Student: The target is a helix-turn-helix type 11 domain-containing protein from Bacteroidaceae, possibly just one domain of it.

Target sequence: MTSLSAINYIERINRMYRLIRMENTGSLNELAARLRVSERTVSNYLEELRLMGAEISFSRTRNTYFFGNRFVLYATFEARIDADVLDDSTGHDVCNYNKSLKNI

Starting minibinder: QRRSLYLELTFPYNGNEIIFRIRRDGRIAVRYKKGEHGEPDKRLLKKLEREAEELAELFKALQ

Backbone model:
């Protein structure tokens, strides 16, 4: 089953980032409703943001998640045209240093 | 055009970036800096690789 989940993921995680940054998320279930995903998905997103370097806590008094550190999310998707190959290695083809290249 | 459209996904990681390049044939290249203590968490990499793989299947299917 093919999915556009990577694009949706980027869109949703950026939106969640902005809500947390604005300290305007609500509780877990309210945030899930805003993002139109399950609570489990929101919990996964929170953990993924933490793995990206965010410190995230929940304030029961203010009913919101918030960042405990200076975290900036820069998660993007671009379509690009390249006249050559794997040129954007830094002259150093580290693009393969863990490759999980898959034949599809 | 010999070299053509590819997709690029970029994600933050501890002040650095993880970059996926997805080619039209479905191949994925992953790149990130290896600092002394700056490797991405394997759970994060696995999640992001899965997202990239799903996009690659879609991209390949659009040929």
């Amino acid at each position: 089953m093919t999915s556009l989940s990577a694009i949706n993921y980027i869109e949703r995680i950026n939106r969640m980032y902005r809500l947390i940054r604005m300290e305007n998320t609500g509780s877990l279930n309210e945030l899930a409703a805003r993002l139109r995903v399950s609570e489990r998905t929101v919990s996964n997103y929170l953990e993924e943001l933490r793995l990206m370097g965010a410190e995230i806590s929940f304030s029961r008094t203010r009913n919101t998640y918030f960042f405990g550190n200076r975290f900036v999310l820069y998660a993007t998707f671009e379509a690009r045209i390249d006249a050559d190959v794997l040129d954007d290695s830094t002259g150093h083809d580290v693009c393969n240093y863990n490759k999980s290249l898959k034949n599809i | 055009q010999r070299r053509s459209l590819y997709l690029e996904l970029t994600f933050p990681y501890n002040g650095n970036e993880i970059i996926f390049r997805i080619r039209r044939d479905g191949r994925i290249a992953v790149r990130y800096k290896k600092g002394e203590h700056g490797e991405p968490d394997k759970r994060l990499l696995k999640k992001l690789e899965r997202e990239a793989e799903e996009l690659a299947e879609l991209f390949k299917a659009l040929q």

How does the binder sit?

Tutor: Its first strand pairs with the target strand running through T76, E78 and R80. Its helix lies against the target's A6, Y9, L51 and M52, and its third strand reaches target C95, Y97 and N98. All the structures and binding changes we discuss are computed predictions, not measurements.

Student: What does V30R do, in the third strand?

Tutor: It is predicted to be harmless. Valine only grazes target V94, N96 and Y97, and arginine finds no lasting partner, so there seems little to lose. The starting design remains the current lead.

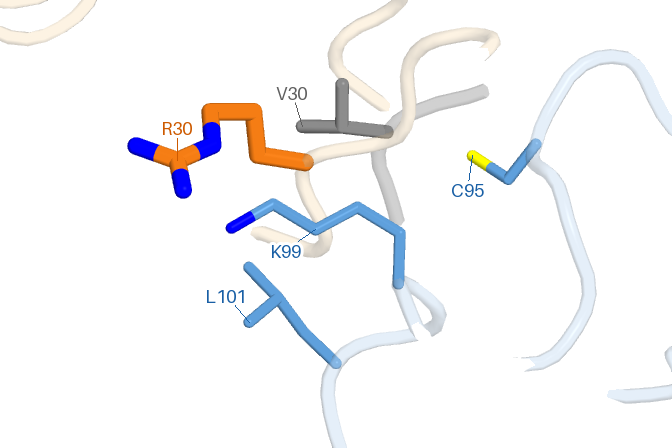
V30R near target C95, K99 and L101, with the old side chain gray, the new one orange and target residues blue. Dashes in these pictures mark polar contacts in a single prediction; the text follows the consensus of the predictions, so the two can differ.

Student: And R43E, in the helix?

Tutor: That variant is predicted to bind more weakly. Arginine forms a salt bridge with target E47 and rests on L51. The variant cannot be placed reliably, but a glutamate would plausibly repel E47.

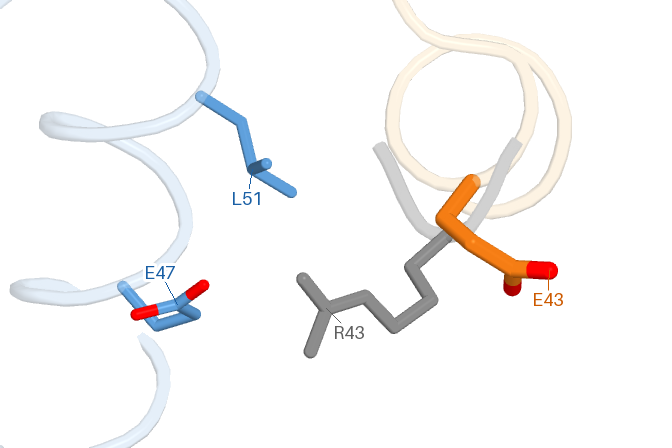
R43E beside target E47 and L51.

Student: What about Y6K with T10V, in the first strand?

Tutor: The pair is predicted to be harmful. Both original residues make backbone hydrogen bonds to the target strand, with tyrosine lying against target R80 and D82, and threonine against Y74. The new arrangement is uncertain. Lysine may be unwelcome near R80, but either mutation could be responsible.

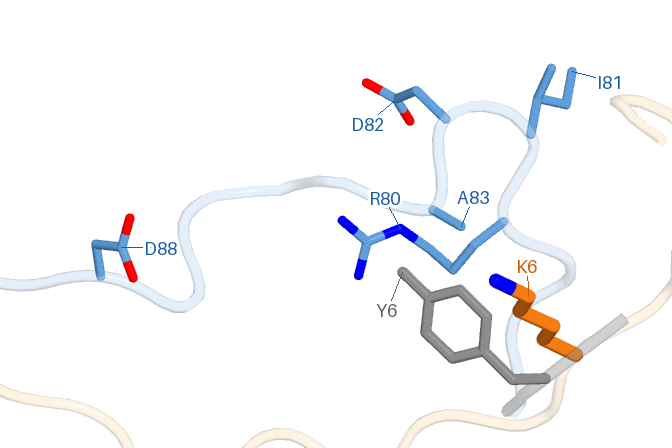
Y6K with target R80, I81, D82 and A83.

Student: Suppose the helix takes L44F and K47N?

Tutor: Binding is predicted to weaken. Leucine sits against target L51 and M52, and lysine against Y9 and E48. No dependable structure emerges, so crowding by phenylalanine and asparagine's shorter reach are only possibilities.

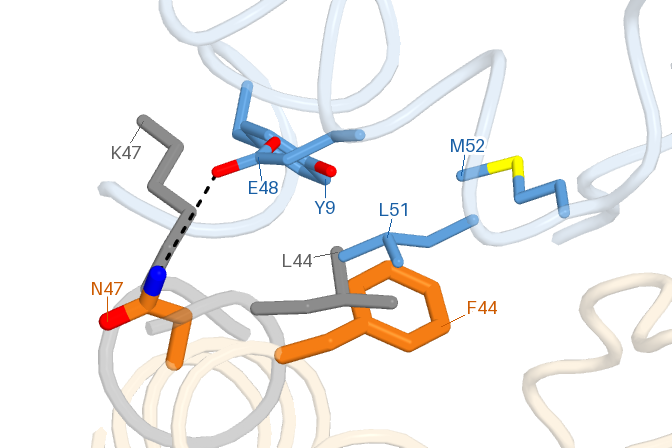
L44F and K47N among target Y9, E48, L51 and M52.

Student: R3K in the opening loop, with E49P in the helix?

Tutor: Together they are predicted to be harmful. Arginine touches target D82 and A83, while the glutamate has no regular partner. How the variant docks is unclear, though proline could disrupt the helix.

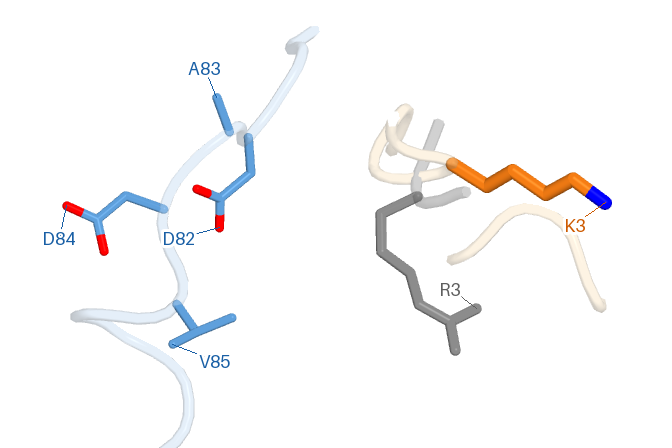
R3K near target D82, A83, D84 and V85.

Student: How does L44F fare with Y13L, in the first strand?

Tutor: This variant is also predicted to bind more weakly. Tyrosine only skims target L51 and M52, the patch that binder L44 covers. The new contacts are unresolved; suspicion falls on phenylalanine again, without isolating it.

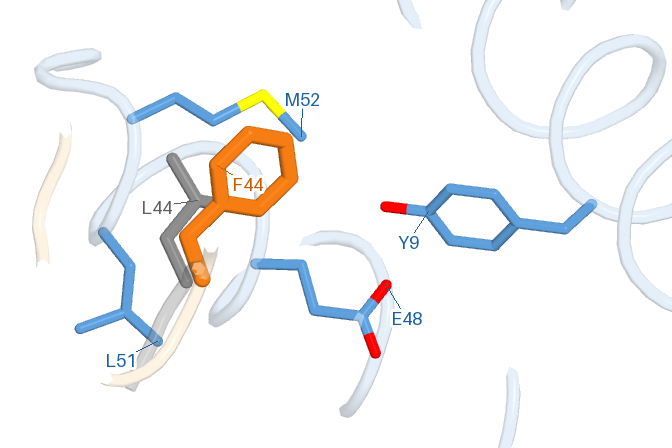
L44F with target Y9, E48, L51 and M52.

Student: And Y13G with E17W, in the second strand?

Tutor: They are predicted to be harmful. The tyrosine's contact is marginal, as is glutamate's with target Y74, and the variant has no trustworthy placement, so contacts explain little. Glycine might loosen the binder's sheet.

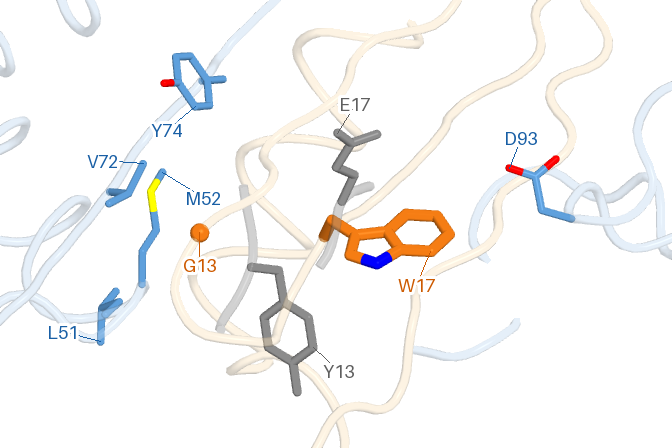
E17W and Y13G near target L51, M52, V72 and Y74.

Student: What happens with L5K, in the first strand?

Tutor: It is predicted to bind about as tightly. Both side chains merely brush target R80 and I81. The binder shifts, and its F11 loses target Y9 and I10, at no evident cost.

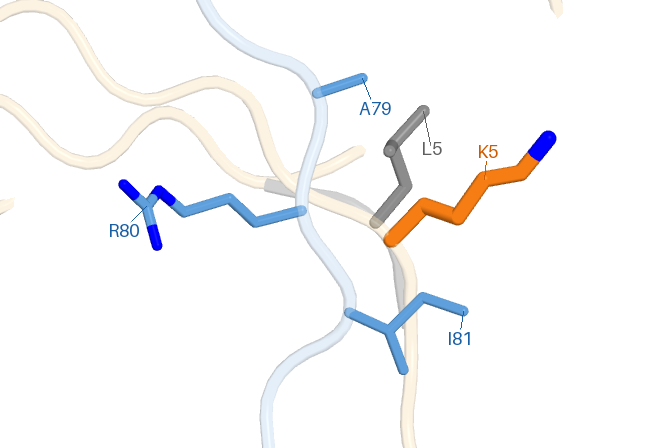
L5K beside target A79, R80 and I81.

Student: E49F and E57N, both in the helix?

Tutor: They are predicted to be harmless. Phenylalanine picks up target L101, while position 57 lets go of target I104, perhaps an even trade. The starting design is still the current lead.

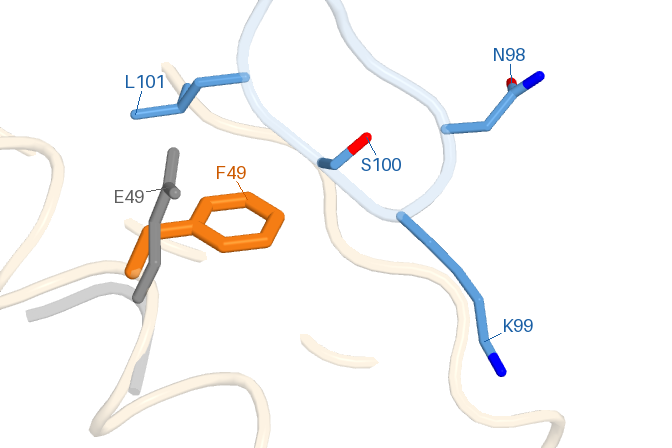
E49F near target N98, K99, S100 and L101.

Student: What about R2P in the opening loop and L58F in the helix?

Tutor: This variant is predicted to bind more tightly and becomes the current lead. Neither residue at position 2 holds the target, while phenylalanine keeps leucine's contact with target L4. The larger ring may cover that hydrophobic side chain better, though proline could also help by stiffening the loop.

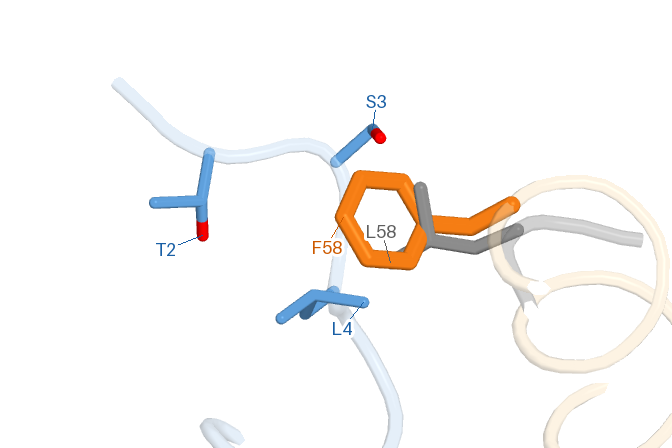
L58F beside target T2, S3 and L4.

Student: Add G35L in a loop and E51D in the helix?

Tutor: The result is predicted to bind much more weakly. Glycine has no stable contact, but glutamate hydrogen-bonds to target S5 and the A6 backbone, and leans on A6 and Y9. Without a reliable structure, I can only suggest that aspartate falls short, or that the loop needs glycine's flexibility.

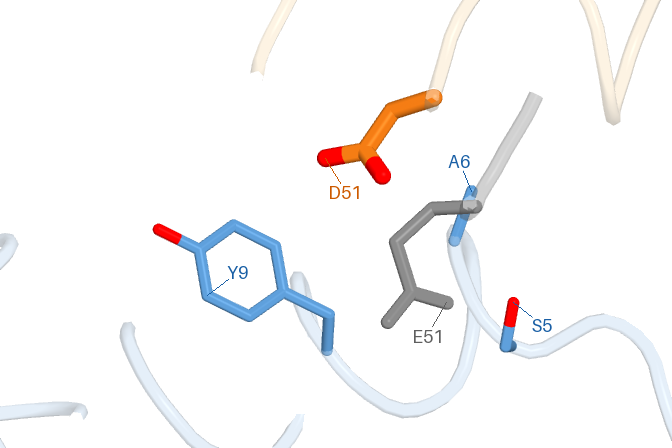
E51D with target S5, A6 and Y9.

Student: And E51H, with A29E in the third strand?

Tutor: That pair is predicted to be helpful, and both join the current lead. Histidine gives up those hydrogen bonds but lies against target S5, A6 and Y9, where a ring may fit well. Position 29 stays peripheral. Salt bridges also appear from binder R23 to target D82 and binder K47 to target E48, so the credit cannot be assigned.

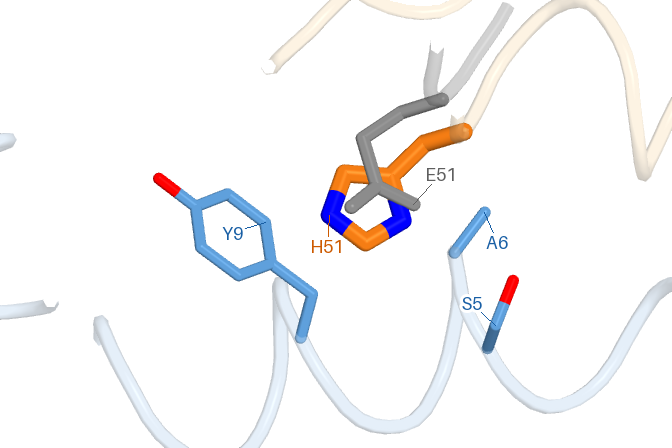
E51H with target S5, A6 and Y9.

Student: What does K47I do in the helix?

Tutor: It is predicted to tighten binding, and is carried forward. Isoleucine loses the salt bridge but still touches target E48. The binder shifts, and its I28 and V30 gain backbone hydrogen bonds to target K99 and Y97. That added strand pairing may outweigh the lost charge pair.

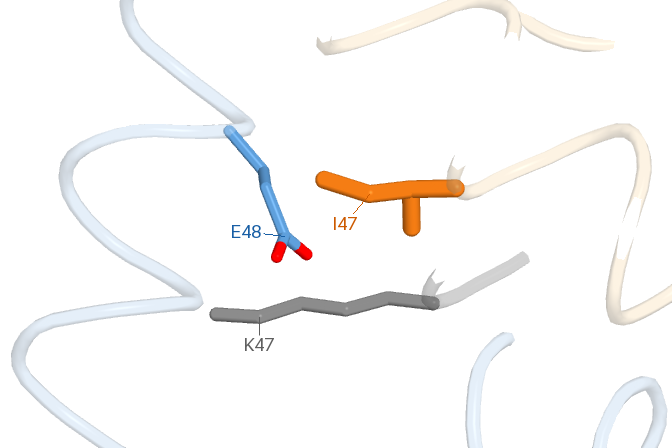
K47I beside target E48.

Student: E39P in a loop, together with L44I?

Tutor: They are predicted to be harmful. Position 39 has no consistent contact either way. Isoleucine keeps target L51 and M52 and adds E48, but the third strand loses backbone bonds to target C95, Y97 and K99. Either mutation might pull it out of alignment.

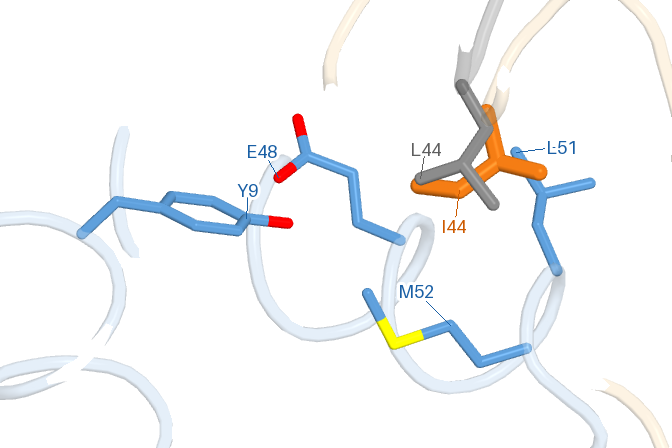
L44I among target Y9, E48, L51 and M52.

Student: How about E29K and F58T?

Tutor: That variant is predicted to bind far more weakly. Lysine removes a like-charge encounter with target D87 and just reaches N98, while threonine nearly loses target L4. The salt bridge from binder R23 to target D82 disappears too. Lost hydrophobic cover is a plausible cause, though not an isolated one.

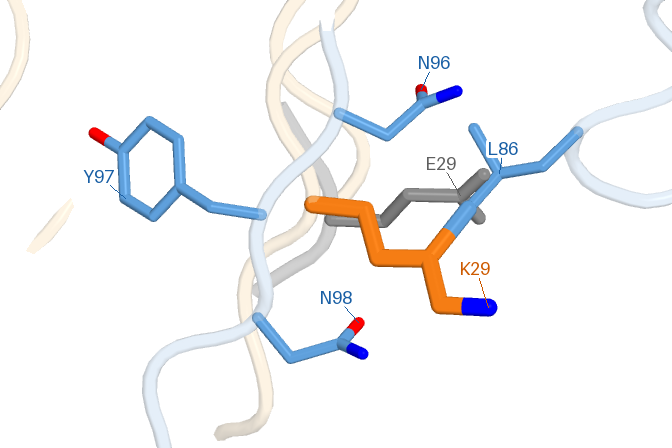
E29K near target L86, N96, Y97 and N98.

Student: And Q63N, at the binder's tail?

Tutor: It is predicted to be harmless, probably because neither amide engages the target. The current lead keeps its glutamine.

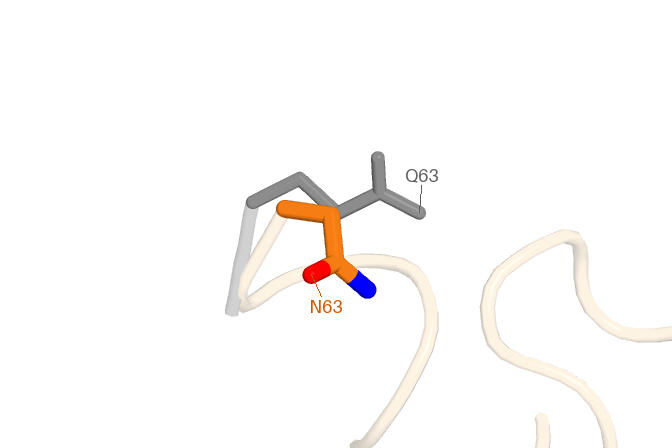
Q63N, with no target residue close enough to draw.

Student: What about L44I with D41N, in the loop before the helix?

Tutor: The combination is predicted to be very harmful. Both original residues rest on target L51. Asparagine hardly reaches it, and isoleucine sits against target E48 and M52 instead. Binder K34 also loses its backbone bond to target D93. Releasing L51 may be what costs most.

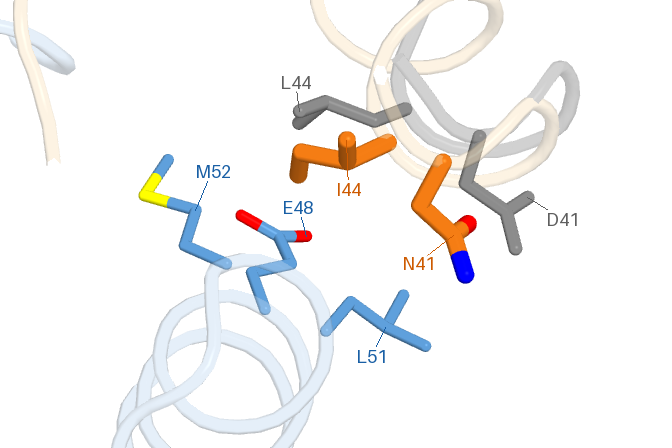
L44I and D41N with target E48, L51 and M52.

Student: Which design comes out best overall?

Tutor: The one carrying R2P, A29E, K47I, E51H and L58F. It is predicted to bind far more tightly than the start, with a confidently modelled interface.

Its sequence: QPRSLYLELTFPYNGNEIIFRIRRDGRIEVRYKKGEHGEPDKRLLKILERHAEELAEFFKALQ

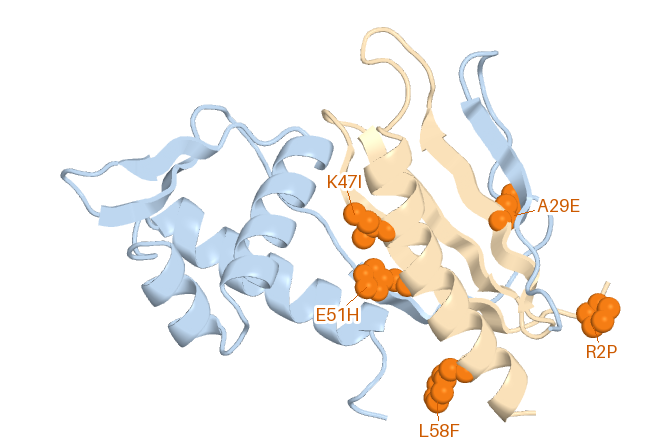
The final complex, with the target pale blue, the binder pale orange and mutated side chains as orange spheres.

Student: So what does this target want from a binder?

Tutor: The predictions favor backbone pairing along two edges: the first strand with target T76 to R80, and the third strand and following loop with target D93 to K99. Hydrophobic binder residues L7, L9 and F11 cover the surface around target F77, A79 and I10.

Along the binder's helix, they favor arginine at 43 and leucine at 44 against target L51, isoleucine at 47 beside target E48, histidine at 51 against target S5, A6 and Y9, and phenylalanine at 58 over target L4. Of these, only the choices at 43 and 47 rest on single mutations.

They argue against glutamate at binder position 43. More tentatively, since these mutations come in pairs, they disfavor replacing L44, putting short polar residues at 51 or 58, and placing proline in the middle of the helix.